Side-chain swaps in a nanobody against a MerR family regulator

A helical tryptophan, flanked by an arginine and lying near a patch of leucine and methionine, marked the binding site on the target, a MerR family transcriptional regulator from Chromatiaceae. All structures and binding effects here are computed estimates that only experiments could confirm.

Target sequence: MPESFTNDALVTQPQLKRITGNVSDMTIWRWRRAGLLPEPTNIRGRNYWRARDVHAVLNRLMAQGAMAA

Starting nanobody: QVQLVESGGGSVQAGGSLRLSCAASGYTLSNILVGWFRQAPGKEREGVAALTGGGSIKYYADSVKGRFTVSLDNAKNTVYLQMNSLKPEDTALYYCAAFIEDSDGDDGGYGRWYWGQGTQVTVSA

Predicted starting complex, target first:
């Protein structure tokens, strides 16, 4: 469960994609460029985010939906 | 083009139950972010429940936790919202929506929500 992780737990890019509905790596890159997702920590070529950042993205997607129409 | 059709709305007394359905065509719902939203008269639309990961990851607004359950039937390409212990405050137009990355949409490559027409839920005291 994403909420069972501490806010400092690390989330991989595949996990982030699964949580956001299997968006492409290009969409993740676009979100980073647009400031919708903070820059990751890169460790040995792999991108990681804190769980708090991933929860914030999900909340932003739901809030975007709430404002749509 | 994805199409979402909600059904199952109606009138019920407080404490009752309803089950909403959202049948999708033109896109497979498995493994994408699918959500239920609602808009009460005079209020802004709000997120109620969502699922992703083929139904293994679920999200609920605090106001509905423990009362509402979202689920996915892959064979029918249909998402459900089981609403139990309904309260007058749950009265709203309920919408199904899917978050889809679509090159033909006006999403700019960021993904966007695609919406059903909504189904009315009315809970009387």
């Amino acid at each position: 469960m994403p909420e069972s992780f501490t806010n400092d737990a690390l989330v991989t890019q595949p996990q982030l994609k699964r949580i956001t509905g299997n968006v492409s790596d290009m969409t993740i890159w676009r979100w980073r460029r647009a400031g919708l997702l903070p820059e990751p920590t890169n460790i040995r070529g792999r991108n990681y985010w804190r769980a708090r950042d991933v929860h914030a993205v999900l909340n932003r997607l739901m809030a975007q939906g709430a404002m749509a129409a | 083009q994805v199409q979402l059709v909600e059904s199952g709305g109606g009138s019920v007394q407080a404490g009752g139950s309803l089950r909403l359905s959202c049948a999708a065509s033109g896109y497979t719902l498995s493994n994408i972010l699918v959500g239920w939203f609602r808009q009460a008269p005079g209020k802004e639309r709000e997120g109620v429940a969502a699922l992703t990961g083929g139904g293994s990851i679920k999200y609920y607004a605090d106001s509905v936790k423990g009362r509402f359950t979202v689920s996915l039937d892959n064979a029918k390409n249909t998402v459900y919202l089981q609403m139990n212990s309904l309260k007058p405050e749950d009265t709203a137009l309920y919408y199904c929506a899917a978050f889809i990355e679509d090159s033909d949409g006006d999403d700019g490559g960021y993904g966007r929500w695609y919406w059903g027409q909504g189904t009315q839920v009315t809970v009387s005291a």

Numbering runs sequentially along each chain, without an antibody scheme. In the starting model, the binder's Phe99 lay against target Trp31 and Leu61, while its framework residues Phe37, Arg45 and Trp115 covered the target's C-terminal stretch. Every swap was made in the binder and compared with the current lead, initially this design.

Round 1. F99M/W113S was predicted to destabilize the complex severely. In CDR3, Phe99 had covered target Trp31 and Leu61, while Trp113 had hydrogen-bonded to the Leu61 backbone and rested on Leu61, Met62, Gln64 and Gly65. The variant could not be placed reliably, plausibly because both rings had left this largely nonpolar surface.

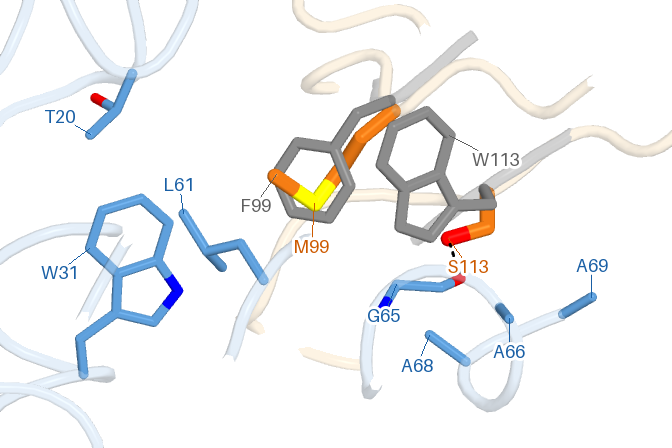
F99M/W113S near target Trp31, Leu61 and Gly65, with old side chains gray, new ones orange and target residues blue. Each close-up shows one of several predicted models, with close polar atoms joined by dashes; the description keeps to bonds found in a majority of the models.

Round 2. A50V/G111W was expected to give a weaker binder. Ala50 in CDR2 had sat against target Met62, and Gly111 in CDR3 had only grazed target Gln64. No dependable binding geometry emerged. Either larger side chain may have crowded the interface.

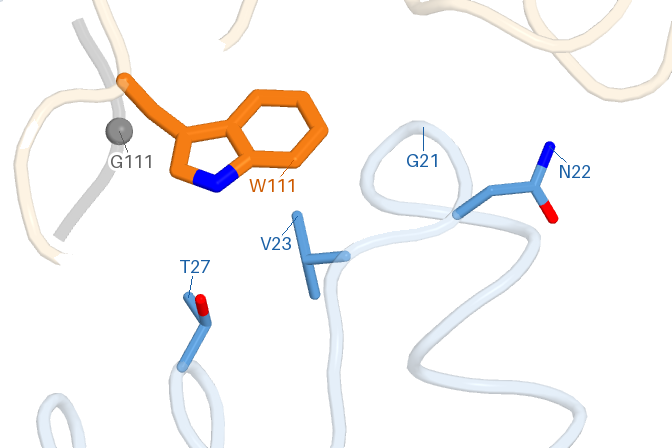
G111W with target Gly21, Asn22, Val23 and Thr27.

Round 3. E101Q/G109D left predicted binding about unchanged. In CDR3, Glu101 had hydrogen-bonded to target Ser24 and Thr27. Gln101 kept bonds to Thr27 and the Ser24 backbone and added contacts with Gly21 and Val23, suggesting that charge was dispensable. Asp109 lost the glycine's backbone bonds to target Thr27 and Arg30, and binder Asn31 lost its bond to target Asn22.

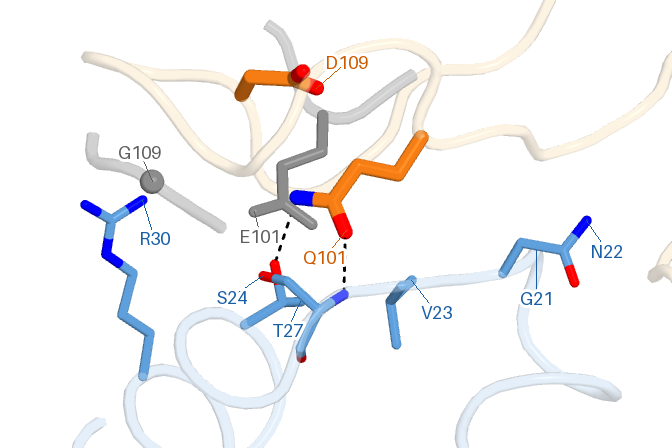
E101Q/G109D with target Gly21 to Ser24, Thr27 and Arg30.

Round 4. L33M/G109Q also had little effect on predicted stability. Met33 in CDR1 covered target Leu58 and Leu61 as leucine had, a like-for-like hydrophobic exchange. Gln109 kept the backbone bond to target Thr27 and leaned on Arg30 instead of bonding to it.

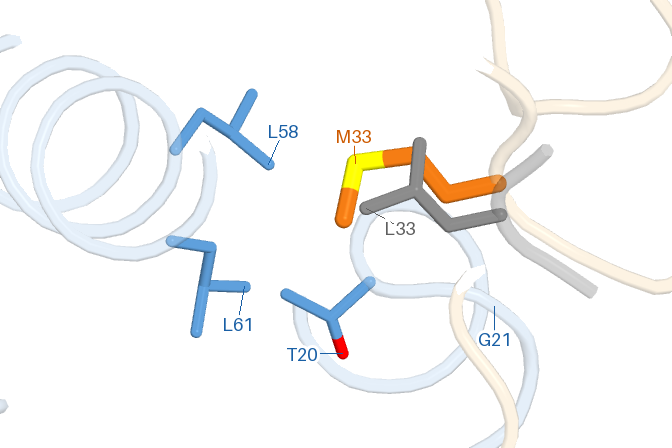
L33M with target Thr20, Gly21, Leu58 and Leu61.

Round 5. N31R/E101K was predicted to destabilize the complex. The backbone of Asn31 in CDR1 had bonded to target Asn22, and Glu101 to target Ser24 and Thr27. The variant's placement was uncertain. Lysine cannot accept hydrogen bonds through its side chain as glutamate and glutamine can, and added positive charge may have suited this arginine-rich target poorly.

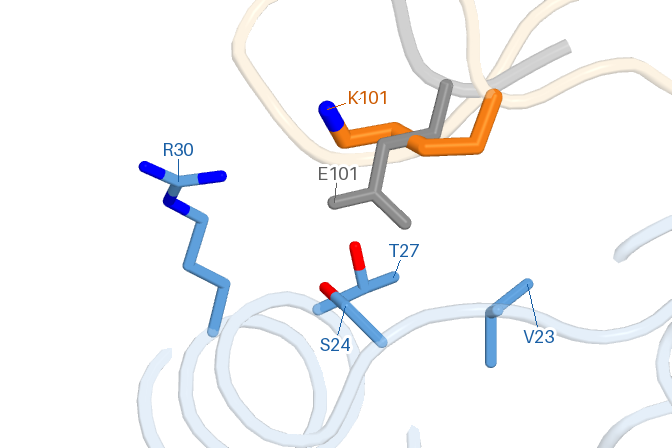
E101K with target Val23, Ser24, Thr27 and Arg30.

Round 6. I32V/Y110R was expected to bind about as well as the current lead. Val32 in CDR1, like isoleucine, only brushed target Gly21. Tyr110 in CDR3 had contacted target Arg30, Trp31 and Ala34, whereas Arg110 retained just Arg30 and brought like charges together. The contacts did not explain why this was tolerated.

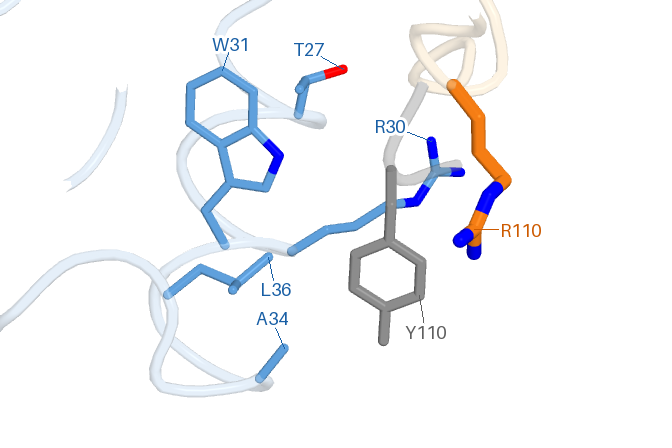
Y110R with target Thr27, Arg30, Trp31, Ala34 and Leu36.

Round 7. G53S/G108I made no clear difference to predicted binding. Ser53 in CDR2 gained a hydrogen bond to the backbone of target Arg18, which glycine had merely skimmed. Position 108 in CDR3 stayed at the fringe of target Arg30. An exposed hydrogen bond often adds little because it competes with water.

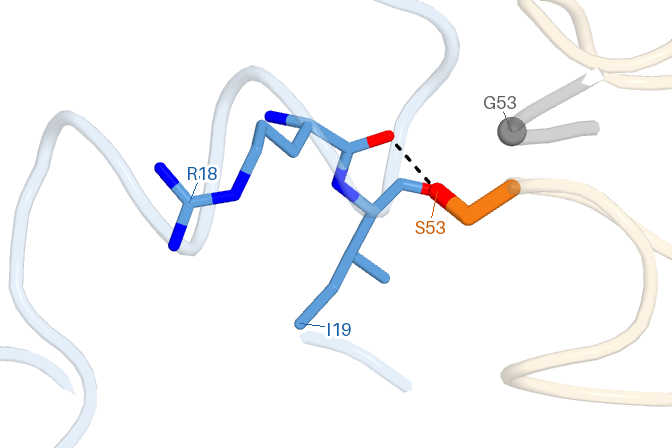
G53S with target Arg18 and Ile19.

Round 8. G108L/G111S was predicted to be roughly neutral. Leu108 remained marginal to target Arg30, and position 111 traded a faint contact with target Gln64 for one with Val23. Binder Ser56 reached target Glu3, while Tyr110 lost its packing against target Arg30 and Trp31.

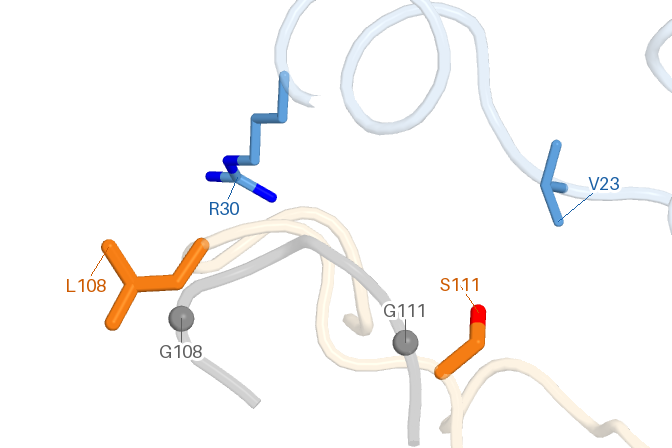
G108L/G111S with target Val23 and Arg30.

Round 9. L33F/I100F was predicted to stabilize the complex and became the current lead. Phe33 kept target Leu58 and Leu61 and also reached Met62. In CDR3, Phe100 settled on target Gly21, where isoleucine had made no steady contact. Glu101 gained a backbone bond to Gly21 but stopped packing against Ser24. Both rings plausibly improved surface coverage, though their contributions were not separated.

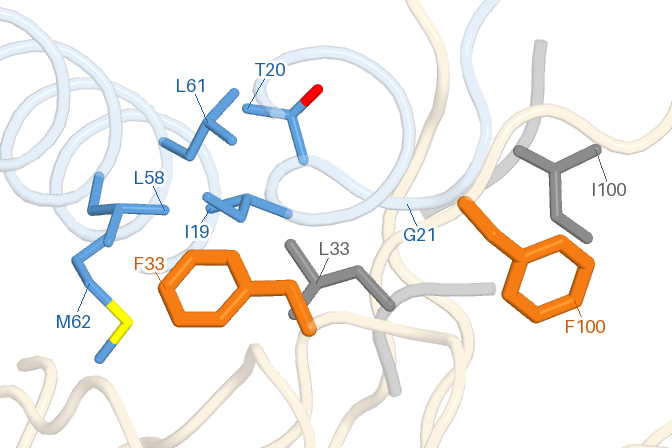
L33F/I100F with target Ile19 to Gly21, Leu58, Leu61 and Met62.

Round 10. With N31L/G109L, a weaker binder was expected. Position 31 remained peripheral, but Leu109 exchanged the glycine's bonds to target Thr27 and Arg30 for a backbone bond to Trp31 and packing on Leu36. The binder shifted, and new CDR1 contacts with target Thr20 to Asn22 apparently failed to compensate. Phe99 left target Trp31, while Phe100 and Glu101 lost their hold on Gly21.

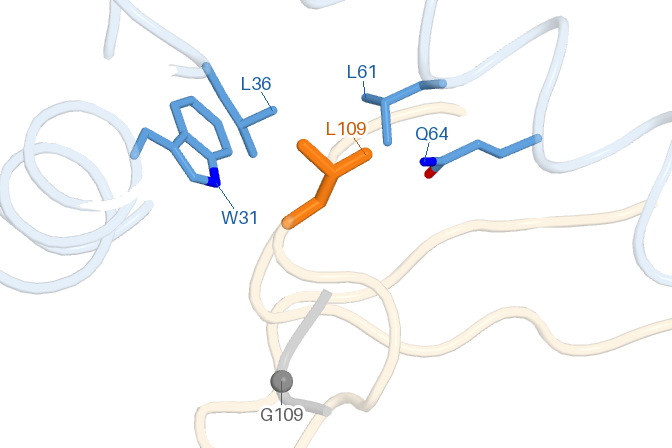
G109L with target Trp31, Leu36, Leu61 and Gln64, the old binder overlaid on the new pose.

Round 11. I32A/S103P was expected to yield a much stronger binder and was carried forward. Ala32 touched target Gly21 less than isoleucine had, and position 103 in CDR3 made no steady contact before or after. Binder Tyr59 moved from target Met62 to Leu58, Thr52 left Leu58, Glu101 regained packing on Ser24, and Tyr110 left Trp31. These exchanges did not explain so large a gain, although proline may have stiffened the loop.

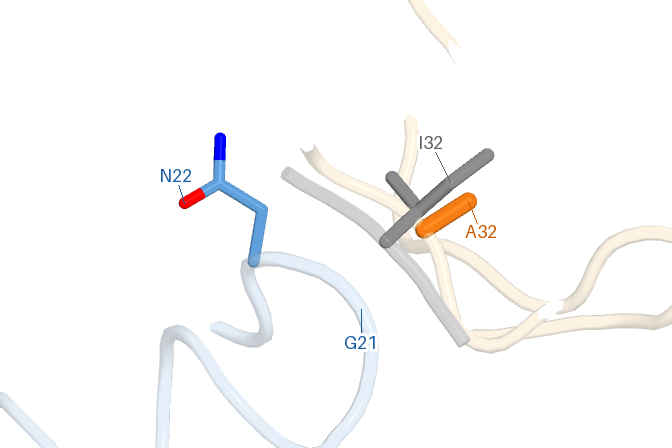
I32A with target Gly21 and Asn22.

Round 12. F33W/E101I was predicted to destabilize the complex greatly. Phe33 had fitted against target Leu58, Leu61 and Met62, and Glu101 had bonded to target Gly21, Ser24 and Thr27. No reliable arrangement was found for the variant. Tryptophan may have been too bulky, and isoleucine could not supply the side-chain hydrogen bonds.

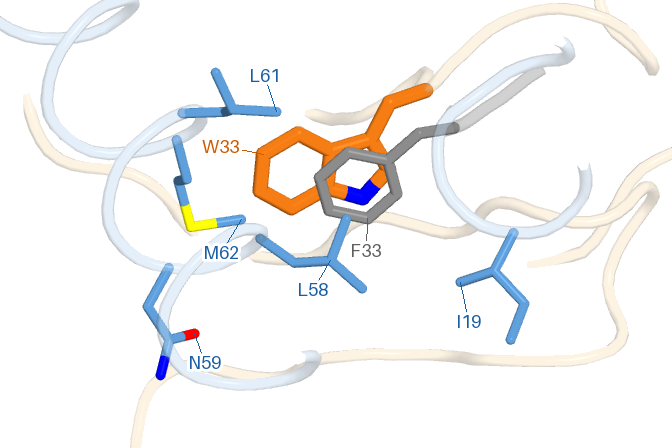
F33W with target Ile19, Leu58, Asn59, Leu61 and Met62.

Round 13. N31L/S56V left expected affinity essentially level. Leu31 skirted target Arg18, Gly21 and Asn22 just as asparagine had. Val56 in CDR2 grazed target Pro2, where serine had no steady partner. This tolerance pointed to G109L as the likelier liability in round 10, although the backgrounds differed.

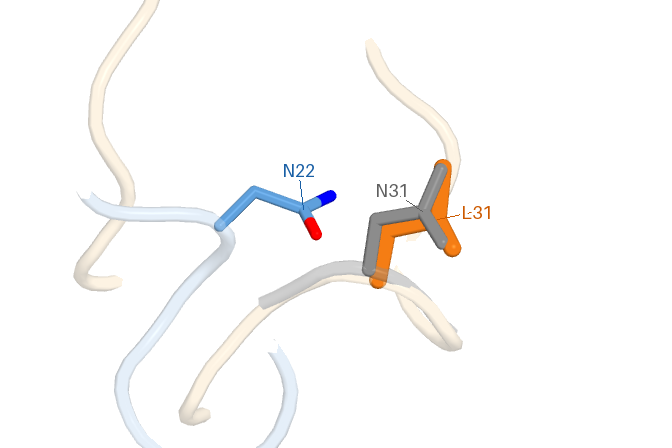
N31L with target Asn22.

Round 14. S56Q/G111A was predicted to stabilize the complex and replaced the current lead. Position 56 had no steady target contact with either side chain, and Ala111 added only a slight touch on target Val23. The contacts offered little explanation, but alanine may have restrained CDR3 without adding much bulk.

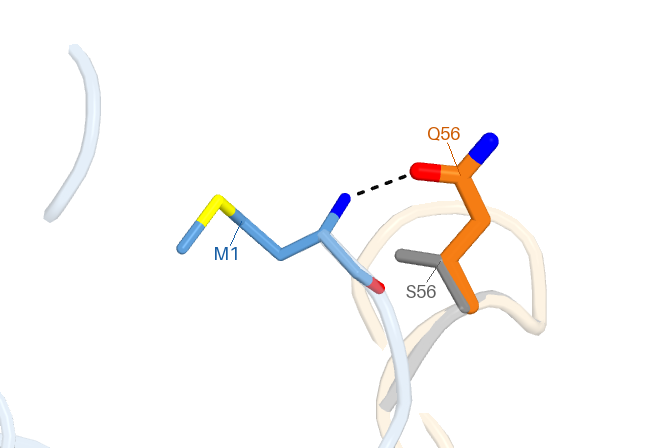
S56Q with target Met1.

Round 15. Y59N/F100H was expected to produce a far weaker binder. Tyr59 in CDR2 had hydrogen-bonded to target His55 and packed against His55 and Leu58, whereas its replacement scarcely reached the target's own Asn59. His100 largely let go of target Gly21, and Glu101 lost its backbone bond there. Binder Asn31 regained its bond to target Asn22, apparently too little to offset the lost aromatic packing.

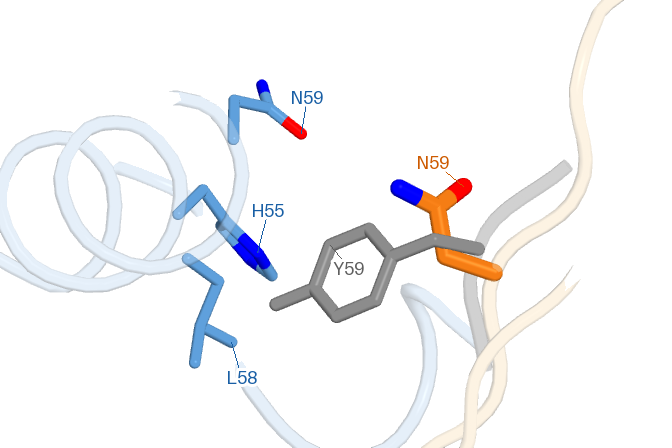
Y59N with target His55, Leu58 and Asn59.

Round 16. F100Y/Y110W was predicted to leave stability about the same. Tyr100 still lay on target Gly21 and Trp110 on target Arg30, so both aromatic exchanges preserved their roles. Binder Tyr27 gained a hydrogen bond to target Asn22 without evident benefit.

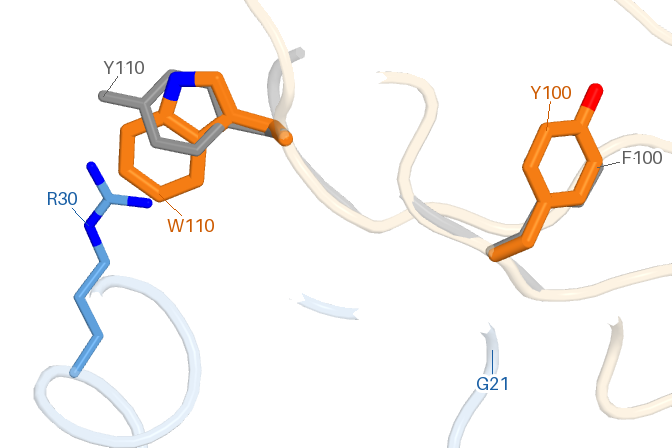
F100Y/Y110W with target Gly21 and Arg30.

The best design was that of round 14, carrying I32A/L33F/S56Q/I100F/S103P/G111A. It was expected to be a much stronger binder than the starting nanobody, and its interface was modelled with confidence.

Final design: QVQLVESGGGSVQAGGSLRLSCAASGYTLSNAFVGWFRQAPGKEREGVAALTGGGQIKYYADSVKGRFTVSLDNAKNTVYLQMNSLKPEDTALYYCAAFFEDPDGDDGGYARWYWGQGTQVTVSA

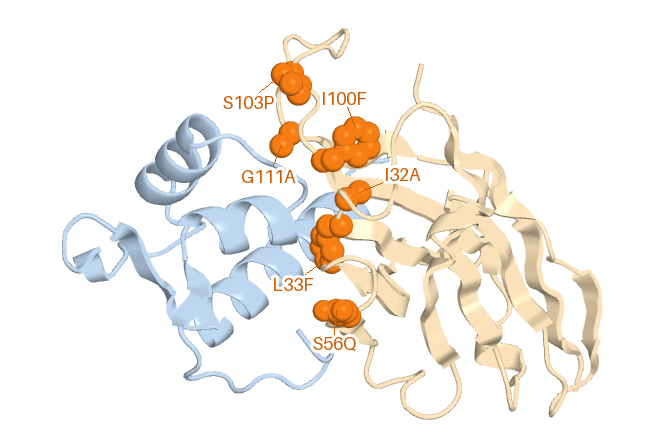
The final complex, with the target pale blue, the binder pale orange and side chains that differ from the start as orange spheres.

The predictions favored broad nonpolar coverage of the target's Trp31 and its Leu58 to Ala66 stretch, supplied by binder Phe33, Phe37, Ala50, Phe99, Trp113 and Trp115. Binder Tyr59 added packing and a hydrogen bond at target His55, while Thr52 and Ile57 covered target Ile19. Along the target's Gly21 to Thr27 segment, the favored pairing was phenylalanine or tyrosine at binder position 100 and a hydrogen-bond acceptor, glutamate or glutamine, at 101. Small residues at 32 and 111, proline at 103 and glutamine at 56 accompanied predicted gains, while positions 31, 108 and 110 tolerated some variety.

The predictions disfavored removing the rings at 59, 99 or 113, histidine at 100, lysine or isoleucine at 101, leucine at 109, and extra bulk in the form of valine at 50 or tryptophan at 33 or 111. Because all swaps were tested in pairs, each single-position preference remains an inference.